The target is the 8-oxoguanine DNA glycosylase/AP lyase of a Candidatus Bathyarchaeota archaeon.

Target sequence: MRDGFVRGLVDRRVSEFLSVYGAGDRRWFEELVFCILTANSSAETGIRCVEALKARGLIFDGSVGDVARVLREAGHRFWRVRAGFIVGARRWVPGLRARVLSFGEPVAMRRWLVSRIKGIGWKESSHFLRNVGILDVAIIDRHILRVMREYGLISWSGRTLTESRYLRYERILKGIAEELGIPVGVLDLYLWYIRTGKVLK

Starting nanobody, numbered sequentially: QVQLVESGGGLVRPGGSLRLSCAASGSVANLYSIGWYRQAPGKQRELVARIIIFGLLNYADSVKGRFTISRDNAKNAVYLQMNSLKPEDTAVYYCNARVKLYSSYQYWGQGTQVTVSS

Structure prediction before any mutation:
Amino acid sequence: MRDGFVRGLVDRRVSEFLSVYGAGDRRWFEELVFCILTANSSAETGIRCVEALKARGLIFDGSVGDVARVLREAGHRFWRVRAGFIVGARRWVPGLRARVLSFGEPVAMRRWLVSRIKGIGWKESSHFLRNVGILDVAIIDRHILRVMREYGLISWSGRTLTESRYLRYERILKGIAEELGIPVGVLDLYLWYIRTGKVLK
Amino acid sequence: QVQLVESGGGLVRPGGSLRLSCAASGSVANLYSIGWYRQAPGKQRELVARIIIFGLLNYADSVKGRFTISRDNAKNAVYLQMNSLKPEDTAVYYCNARVKLYSSYQYWGQGTQVTVSS
């Protein structure tokens, strides 16, 4: 695998994440909506759906029914439930960035997100933090779990992870990332590139 | 238990090439890492190139673009293609394998000398 080409793609994506860190509440909420839409779905589906909602002015406004219709038309499998999650989450938009950052440590940030925002579990909250430039979190989806199990790093049963197991598996990935000299939130991009040939978010 | 035997070292002029081989006594497919370190006289042993878990590649900055590591799982072998060699690359090159993350289970070969000199 050629280090320089892939690294260039990854570095560009990471620069994009870091630029979001300094952005405001509305940009952070767009990323949160993206993460709600990638749950049990693909990044491609999430991107398509966010773009469709933005084109219609439906990220911050509009009824659950309007959001649901656009998500259905964009081909989201879970359009009805996710529309409710997105509209319900709008209450957090004022002061979102400062509130998340006030918890200090990424574990505490994720605990708040998981407890307060429907449709956001440990994988989604980690994905959100990474995408807004908080890179010291691992995004542990089913693909990553299968790979970790195949290499004998974990004995994953196939079920959704508890907080405790998520953090334990994250520590394993942090060890690997440290040896590579990258943040663990960046490691995900390389692992997905190996599988797909693409560097998404 | 993994036994590692290096070969392919020698004397070469600056700008030349060498290919190092590491024959392993067992499978190299599922190791945490396998690769090459080098030690020049009076220097600490340093990473050159390795294949780590998930198939990720890790090169020292000083060799990027000049050295290529590869693995042949069927032959239980790892190779280091060294191009555009410089006098600074003169060292004993060691094959190294690590079985587990956070473990002291490391295996070293005997080393093979690479000398780059006019």
């Amino acid at each position: 695998m050629r280090d320089g080409f892939v690294r260039g793609l990854v570095d560009r994506r990471v620069s994009e994440f870091l630029s979001v860190y300094g952005a405001g509440d509305r940009r952070w909420f767009e990323e949160l909506v993206f993460c709600i839409l990638t749950a049990n779905s693909s990044a491609e589906t999430g991107i398509r759906c966010v773009e469709a909602l933005k084109a219609r002015g439906l990220i911050f406004d509009g009824s659950v029914g309007d959001v649901a219709r656009v998500l259905r038309e964009a081909g989201h499998r879970f359009w009805r439930v996710r529309a409710g999650f997105i509209v319900g989450a709008r209450r957090w938009v004022p002061g979102l960035r400062a509130r998340v950052l006030s918890f200090g440590e990424p574990v505490a940030m994720r605990r708040w997100l998981v407890s307060r925002i429907k449709g956001i579990g440990w994988k989604e909250s980690s994905h959100f933090l990474r995408n807004v430039g908080i890179l010291d979190v691992a995004i542990i989806d089913r693909h990553i779990l299968r790979v970790m199990r195949e290499y004998g790093l974990i004995s994953w049963s196939g079920r959704t992870l508890t907080e405790s197991r998520y953090l334990r598996y994250e520590r394993i990935l942090k060890g690997i990332a440290e040896e590579l000299g990258i943040p663990v939130g960046v490691l995900d991009l390389y692992l997905w590139y190996i599988r797909t040939g693409k560097v998404l978010k | 238990q993994v036994q590692l035997v290096e070969s392919g070292g020698g004397l070469v002029r600056p700008g030349g090439s060498l290919r190092l081989s590491c024959a392993a006594s067992g499978s190299v497919a599922n190791l945490y890492s396998i690769g090459w370190y080098r030690q020049a006289p009076g220097k600490q042993r340093e990473l050159v190139a390795r294949i780590i878990i998930f198939g990720l590649l890790n090169y020292a900055d000083s060799v990027k673009g000049r050295f290529t590591i590869s693995r042949d799982n069927a032959k239980n072998a790892v190779y280091l293609q060294m191009n555009s060699l410089k006098p600074e690359d003169t060292a004993v090159y060691y094959c190294n394998a690590r079985v587990k993350l956070y473990s002291s289970y490391q295996y070293w070969g005997q080393g093979t000398q690479v000398t780059v000199s006019s």

All structures and binding effects described here are computed, not measured.

## Variant 1

I52R+F54L+Y102K alters the starting nanobody, our first working design. In CDR2, Ile52 rests on target Leu180, and Phe54 sits among target Val147, Met148, Tyr151, Leu153, Leu173, Ile176 and Leu191. CDR3's Tyr102 hydrogen-bonds to the target's Arg171 backbone.

The variant underperforms in silico and cannot be placed reliably. Adding charge and shrinking the aromatic anchor may both suit this hydrophobic site poorly. Mutations carry forward only when their variant outperforms the working design.

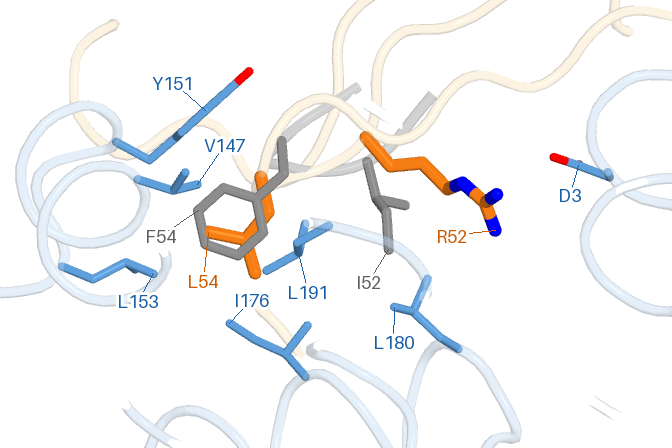
F54L and I52R near Tyr151, Ile176 and Leu180, with old side chains gray, new ones orange and target residues blue. These views use one predicted model apiece and draw its polar contacts as dashes; the description keeps to bonds found in a majority of the models.

## Variant 2

Y32V+L57S replaces CDR1's Tyr32, which hydrogen-bonds to and lies against target Glu179, and CDR2's Leu57, which touches target Met1.

Predicted binding is worse, and the pose is uncertain. Both replacements are smaller and may leave gaps.

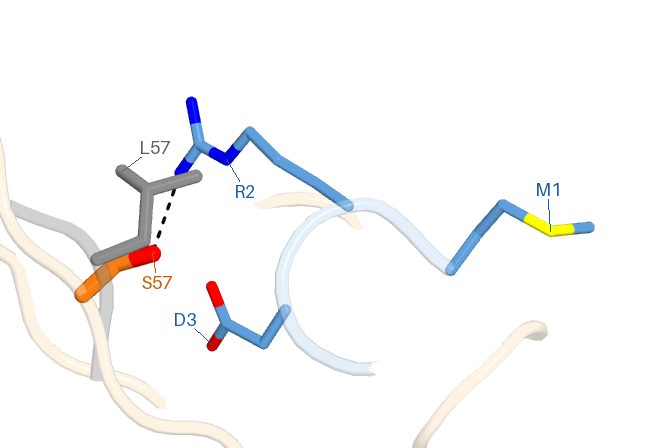
L57S near target Met1, Arg2 and Asp3.

## Variant 3

F54I+N58L changes the nanobody's anchoring Phe54 and its Asn58, which has no lasting target contact.

This pair underperforms in silico, with no dependable pose. Isoleucine is hydrophobic but probably cannot fill the space of a flat ring.

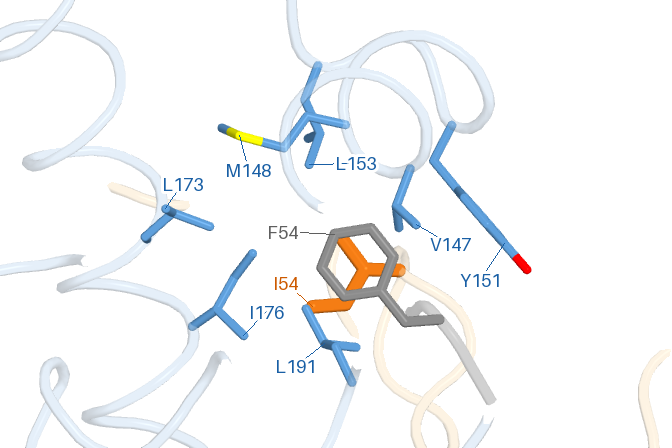
F54I among target Val147, Tyr151, Ile176 and Leu191.

## Variant 4

I52V+L57I alters the CDR2 residues touching target Leu180 and Met1.

The variant is predicted to bind worse, and its placement is unresolved. Both mutations preserve hydrophobicity, so reach or shape may matter.

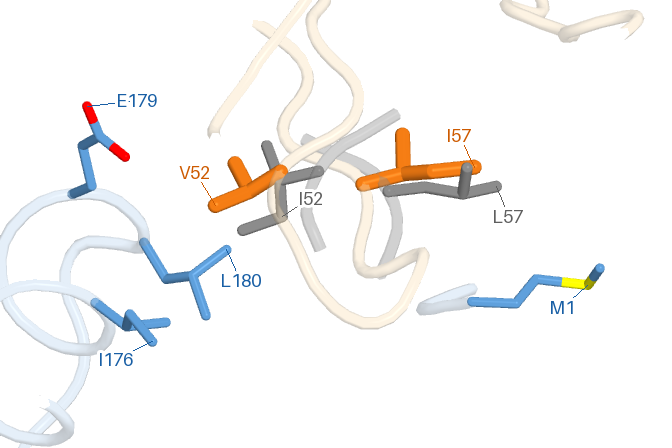
L57I and I52V near target Met1 and Leu180.

## Variant 5

L56G+L57T+L101F replaces three nanobody leucines. Leu56 contacts target Leu191 and Ile194, Leu57 meets target Met1, and CDR3's Leu101 covers helical target residues Ile172, Gly175 and Ile176.

The combination underperforms in silico and yields no trustworthy complex. Glycine removes Leu56's side chain, a plausible cost, though either other mutation could contribute.

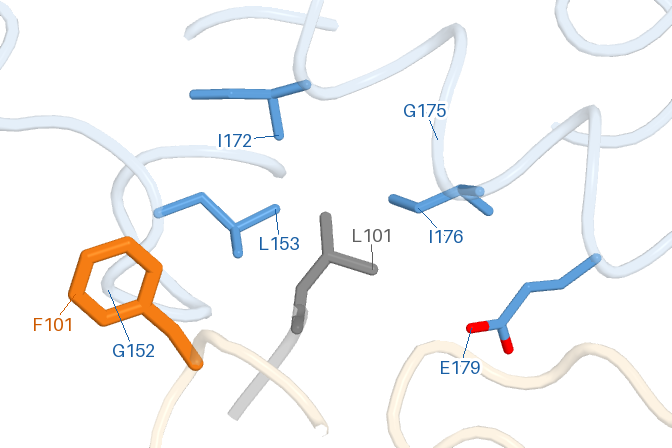
L101F laid onto the earlier pose, near target Ile172, Gly175 and Ile176.

## Variant 6

Y32F+R50H+Y102T removes three polar links: Tyr32's hydrogen bond and CDR2 Arg50's salt bridge to target Glu179, and Tyr102's bond to the target backbone.

Predicted binding is about the same, so the working design stays. Phe32 still lies against Glu179, while the nanobody's His50, Thr102 and Leu57 lack steady contacts. The lost interactions appear dispensable here.

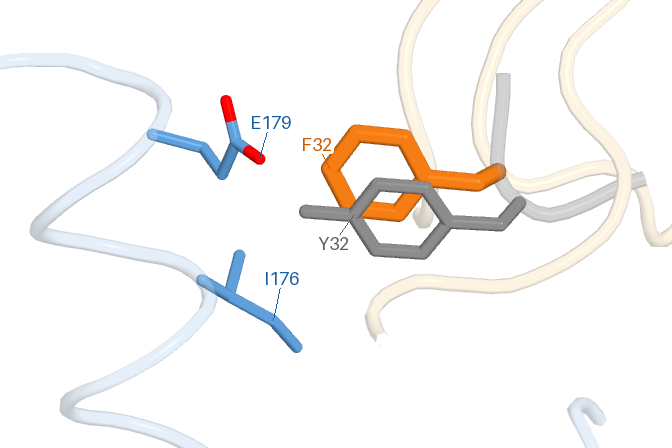
Y32F beside target Ile176 and Glu179.

## Variant 7

Y32F+L101Q removes the Tyr32 hydroxyl that bonds to target Glu179 and replaces the leucine covering target Ile172, Gly175 and Ile176.

The variant outperforms in silico and becomes the working design. Phe32 stays against Glu179, and Gln101 hydrogen-bonds to the target's Gly175 backbone. An amide may suit this spot because glycine leaves the backbone accessible, although neither mutation is tested alone.

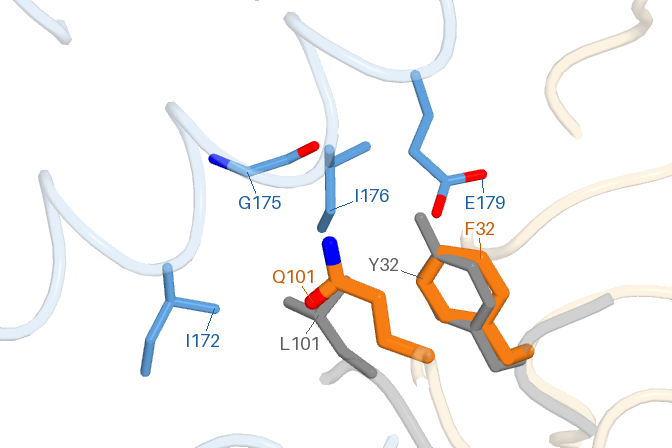
L101Q and Y32F near target Ile172, Gly175 and Glu179.

## Variant 8

N30L+L56T changes CDR1's Asn30, which grazes target Glu150 and Tyr151, and Leu56, which contacts target Leu191 and Ile194.

Predicted binding is far worse, without a credible pose. Threonine may be too short and polar for Leu56's hydrophobic partners.

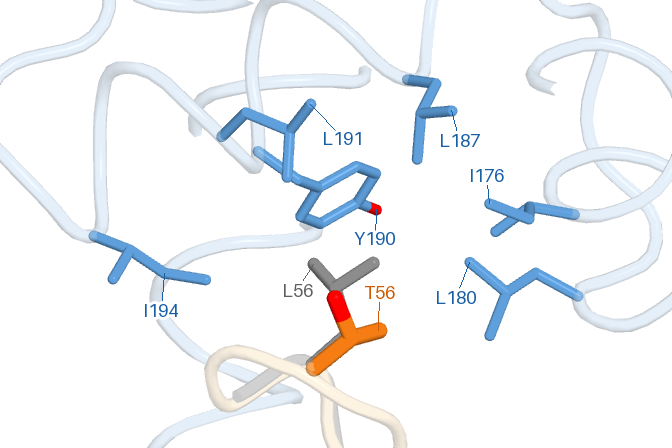
L56T laid onto the earlier pose, near target Leu187, Leu191 and Ile194.

## Variant 9

R50Y+R98F puts aromatics in place of CDR2's Arg50 and CDR3's Arg98, both salt-bridged to target Glu179.

The variant underperforms badly in silico, and its orientation is uncertain. Variant 6 tolerates losing one bridge, so losing both, or adding bulky rings, may be the problem.

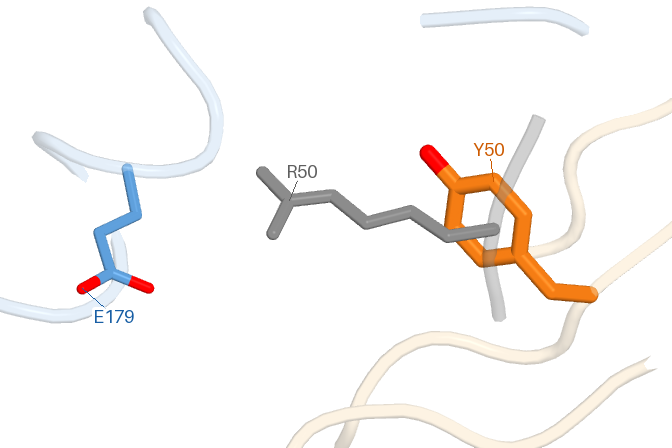
R50Y beside target Glu179.

## Variant 10

F32S+L57V shrinks Phe32, which lies against target Glu179, and Leu57, now without steady target contact.

The pair is predicted to bind much worse and finds no convincing pose. As with valine earlier, position 32 may miss its ring, but both variants also mutate Leu57.

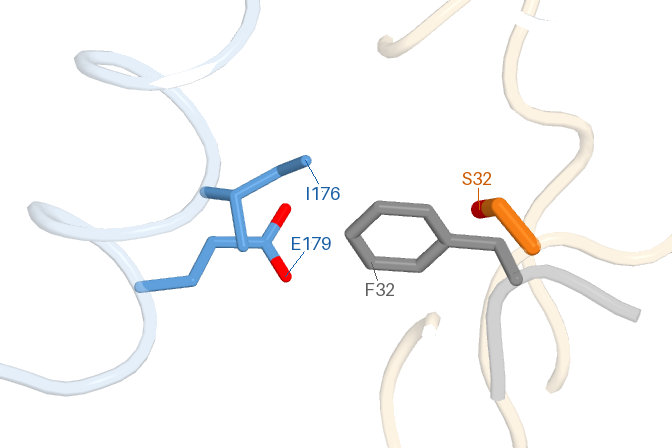
F32S near target Ile176 and Glu179.

## Variant 11

G55S+R98K changes CDR2's Gly55, which brushes target Tyr151 and Ile194, and Arg98, salt-bridged to target Glu179.

The variant roughly ties in silico and is not kept. Ser55 brushes the same residues, while Lys98 only grazes Glu179. Arg50 remains, so one arginine may suffice.

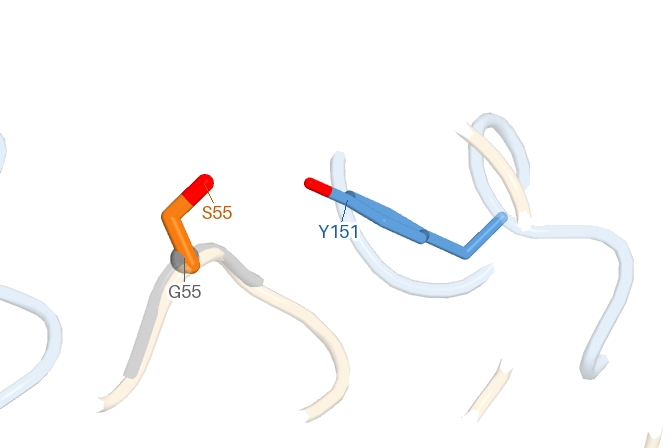
G55S beside target Tyr151.

## Variant 12

N30V+I53W+Q101L changes Asn30, beside target Glu150 and Tyr151, and CDR2's Ile53, which contacts target Tyr151, Leu153 and Ile176. It also reverts Gln101, which bonds to target Gly175.

Predicted binding is far worse, with no reliable placement. Tryptophan may crowd the site, and leucine cannot make glutamine's hydrogen bond.

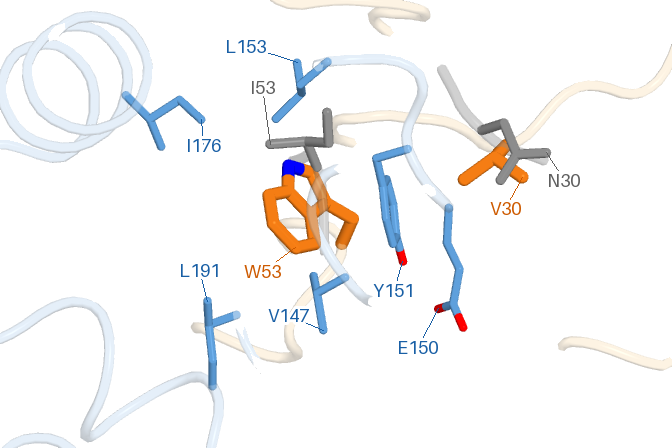
I53W and N30V near target Glu150, Tyr151 and Leu153.

## Variant 13

I52L+I53T reshapes Ile52, on target Leu180, and Ile53, on target Tyr151, Leu153 and Ile176.

This variant is predicted to bind better and becomes the working design. Leu52 keeps Leu180, while Thr53 retains only Ile176. The nanobody's Phe32 trades target Glu179 for Leu153, and Gln101's backbone bond moves from target Gly175 to Ile172. The smaller threonine may let Phe32 settle onto a more hydrophobic surface.

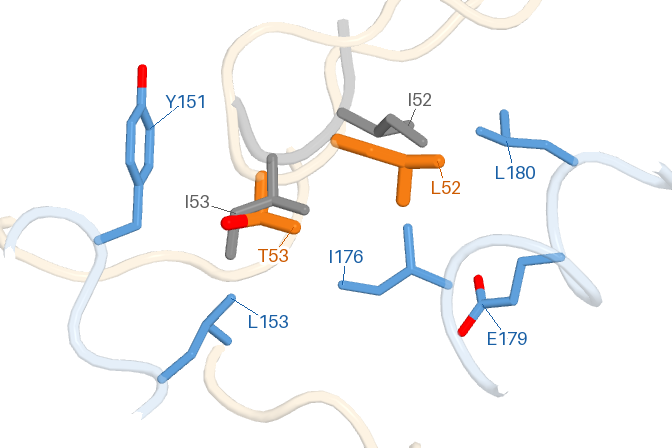
I53T and I52L near target Leu153, Ile176 and Leu180.

## Variant 14

I34V+K100N changes CDR1's Ile34 and CDR3's Lys100, neither in steady contact with the target.

The variant underperforms sharply in silico, leaving the pose unresolved. Contacts do not explain this; the mutations might disturb the nanobody's own loops.

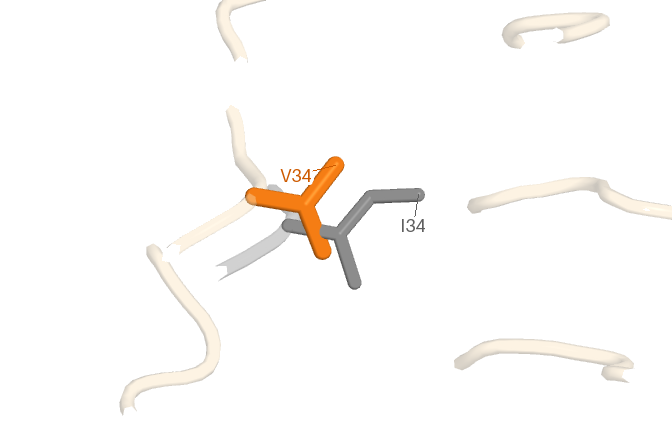
I34V, with no target residue close enough to draw.

## Variant 15

F32Y+F54I restores a hydroxyl to Phe32, now against target Leu153 and Ile176, and replaces Phe54 in its hydrophobic target pocket.

Predicted binding is much worse, and no dependable pose emerges. Every variant lacking Phe54 underperforms, which suggests the ring matters, though it never changes alone.

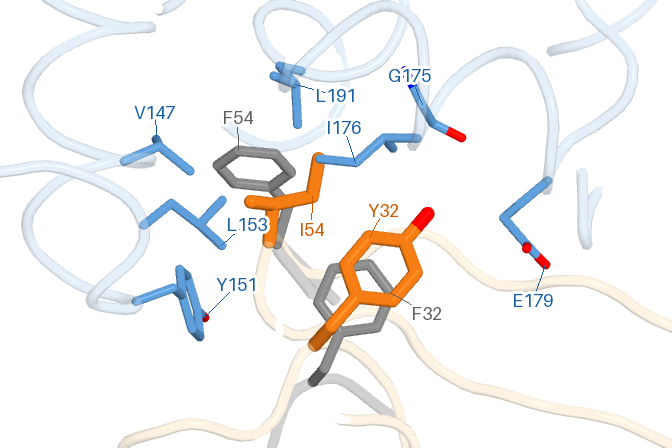
F54I and F32Y near target Tyr151, Leu153 and Ile176.

## Variant 16

L52R+T53E introduces charges where Leu52 meets target Leu180 and Thr53 meets target Ile176.

These mutations underperform heavily in silico, with no credible placement. Burying charges against hydrocarbon side chains is probably costly, consistent with Arg52 in variant 1.

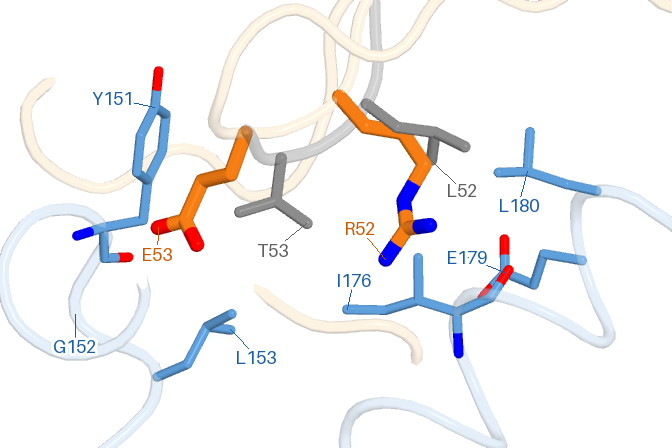
L52R and T53E laid onto the earlier pose, near target Ile176 and Leu180.

## Variant 17

L56K+R98Q replaces Leu56, now against target Leu187, Leu191 and Ile194, and Arg98, which pairs with target Glu179.

The variant is predicted to bind far worse, and its pose is uncertain. Since Arg98's bridge seems expendable in variant 11, lysine on a hydrophobic patch is the likelier cause.

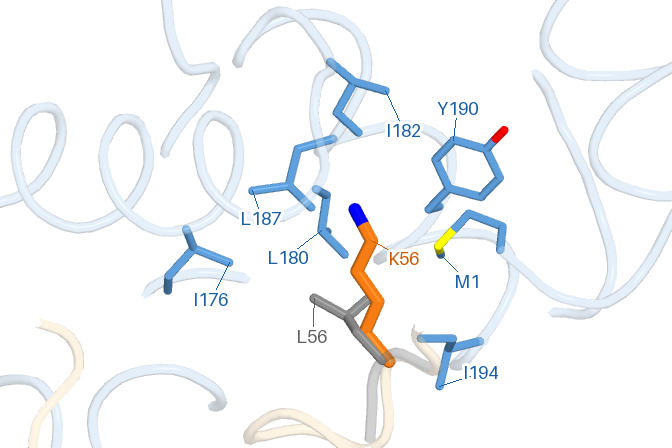
L56K laid onto the earlier pose, near target Leu187, Tyr190 and Ile194.

## Variant 18

L31A+V99P+Y102N changes CDR1's Leu31 and CDR3's Val99 and Tyr102, none now steadily touching the target.

The variant outperforms in silico and becomes the working design. The new residues make no steady contacts either, so the gain is unexplained, although proline might stiffen CDR3.

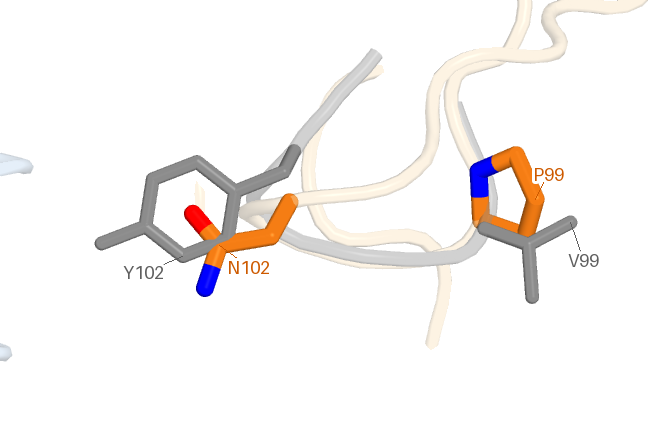
Y102N and V99P, with no target residue close enough to draw.

## What the predictions favor

Variant 18 is the best design overall, carrying L31A+Y32F+I52L+I53T+V99P+L101Q+Y102N. It is predicted to bind far better than the starting nanobody, with moderate confidence in the interface.

Final sequence: QVQLVESGGGLVRPGGSLRLSCAASGSVANAFSIGWYRQAPGKQRELVARILTFGLLNYADSVKGRFTISRDNAKNAVYLQMNSLKPEDTAVYYCNARPKQNSSYQYWGQGTQVTVSS

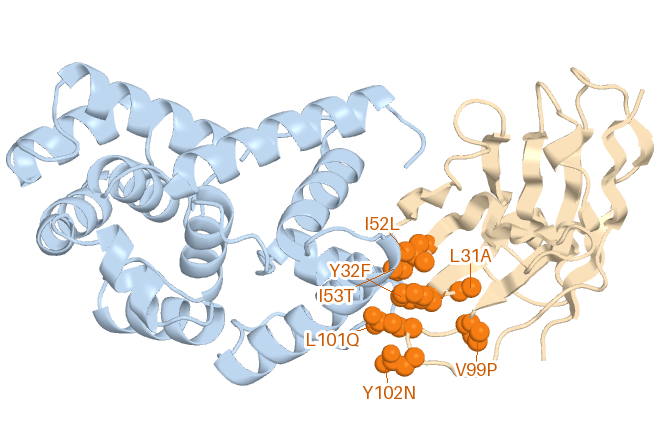
The final complex, with the target pale blue, the nanobody pale orange and mutated side chains as orange spheres.

The predictions favor a hydrophobic CDR2 against the target's helices, although no mutation is tested alone. The nanobody's Phe54 fills the pocket around target Tyr151, Ile176 and Leu191, Leu56 covers target Leu191 and Ile194, and Leu52 meets target Leu180. A compact Thr53 and an aromatic Phe32 share target Ile176.

Polar contacts border this core. The models favor Gln101 bonding to the target backbone and at least one arginine, at nanobody position 50 or 98, paired with target Glu179.

They disfavor charges at nanobody positions 52, 53 and 56, a bulky residue at 53, and loss of the rings at 32 and 54. Every variant replacing Leu57 also underperforms in silico, as does the one changing Ile34 and Lys100, so even residues without steady target contacts deserve caution.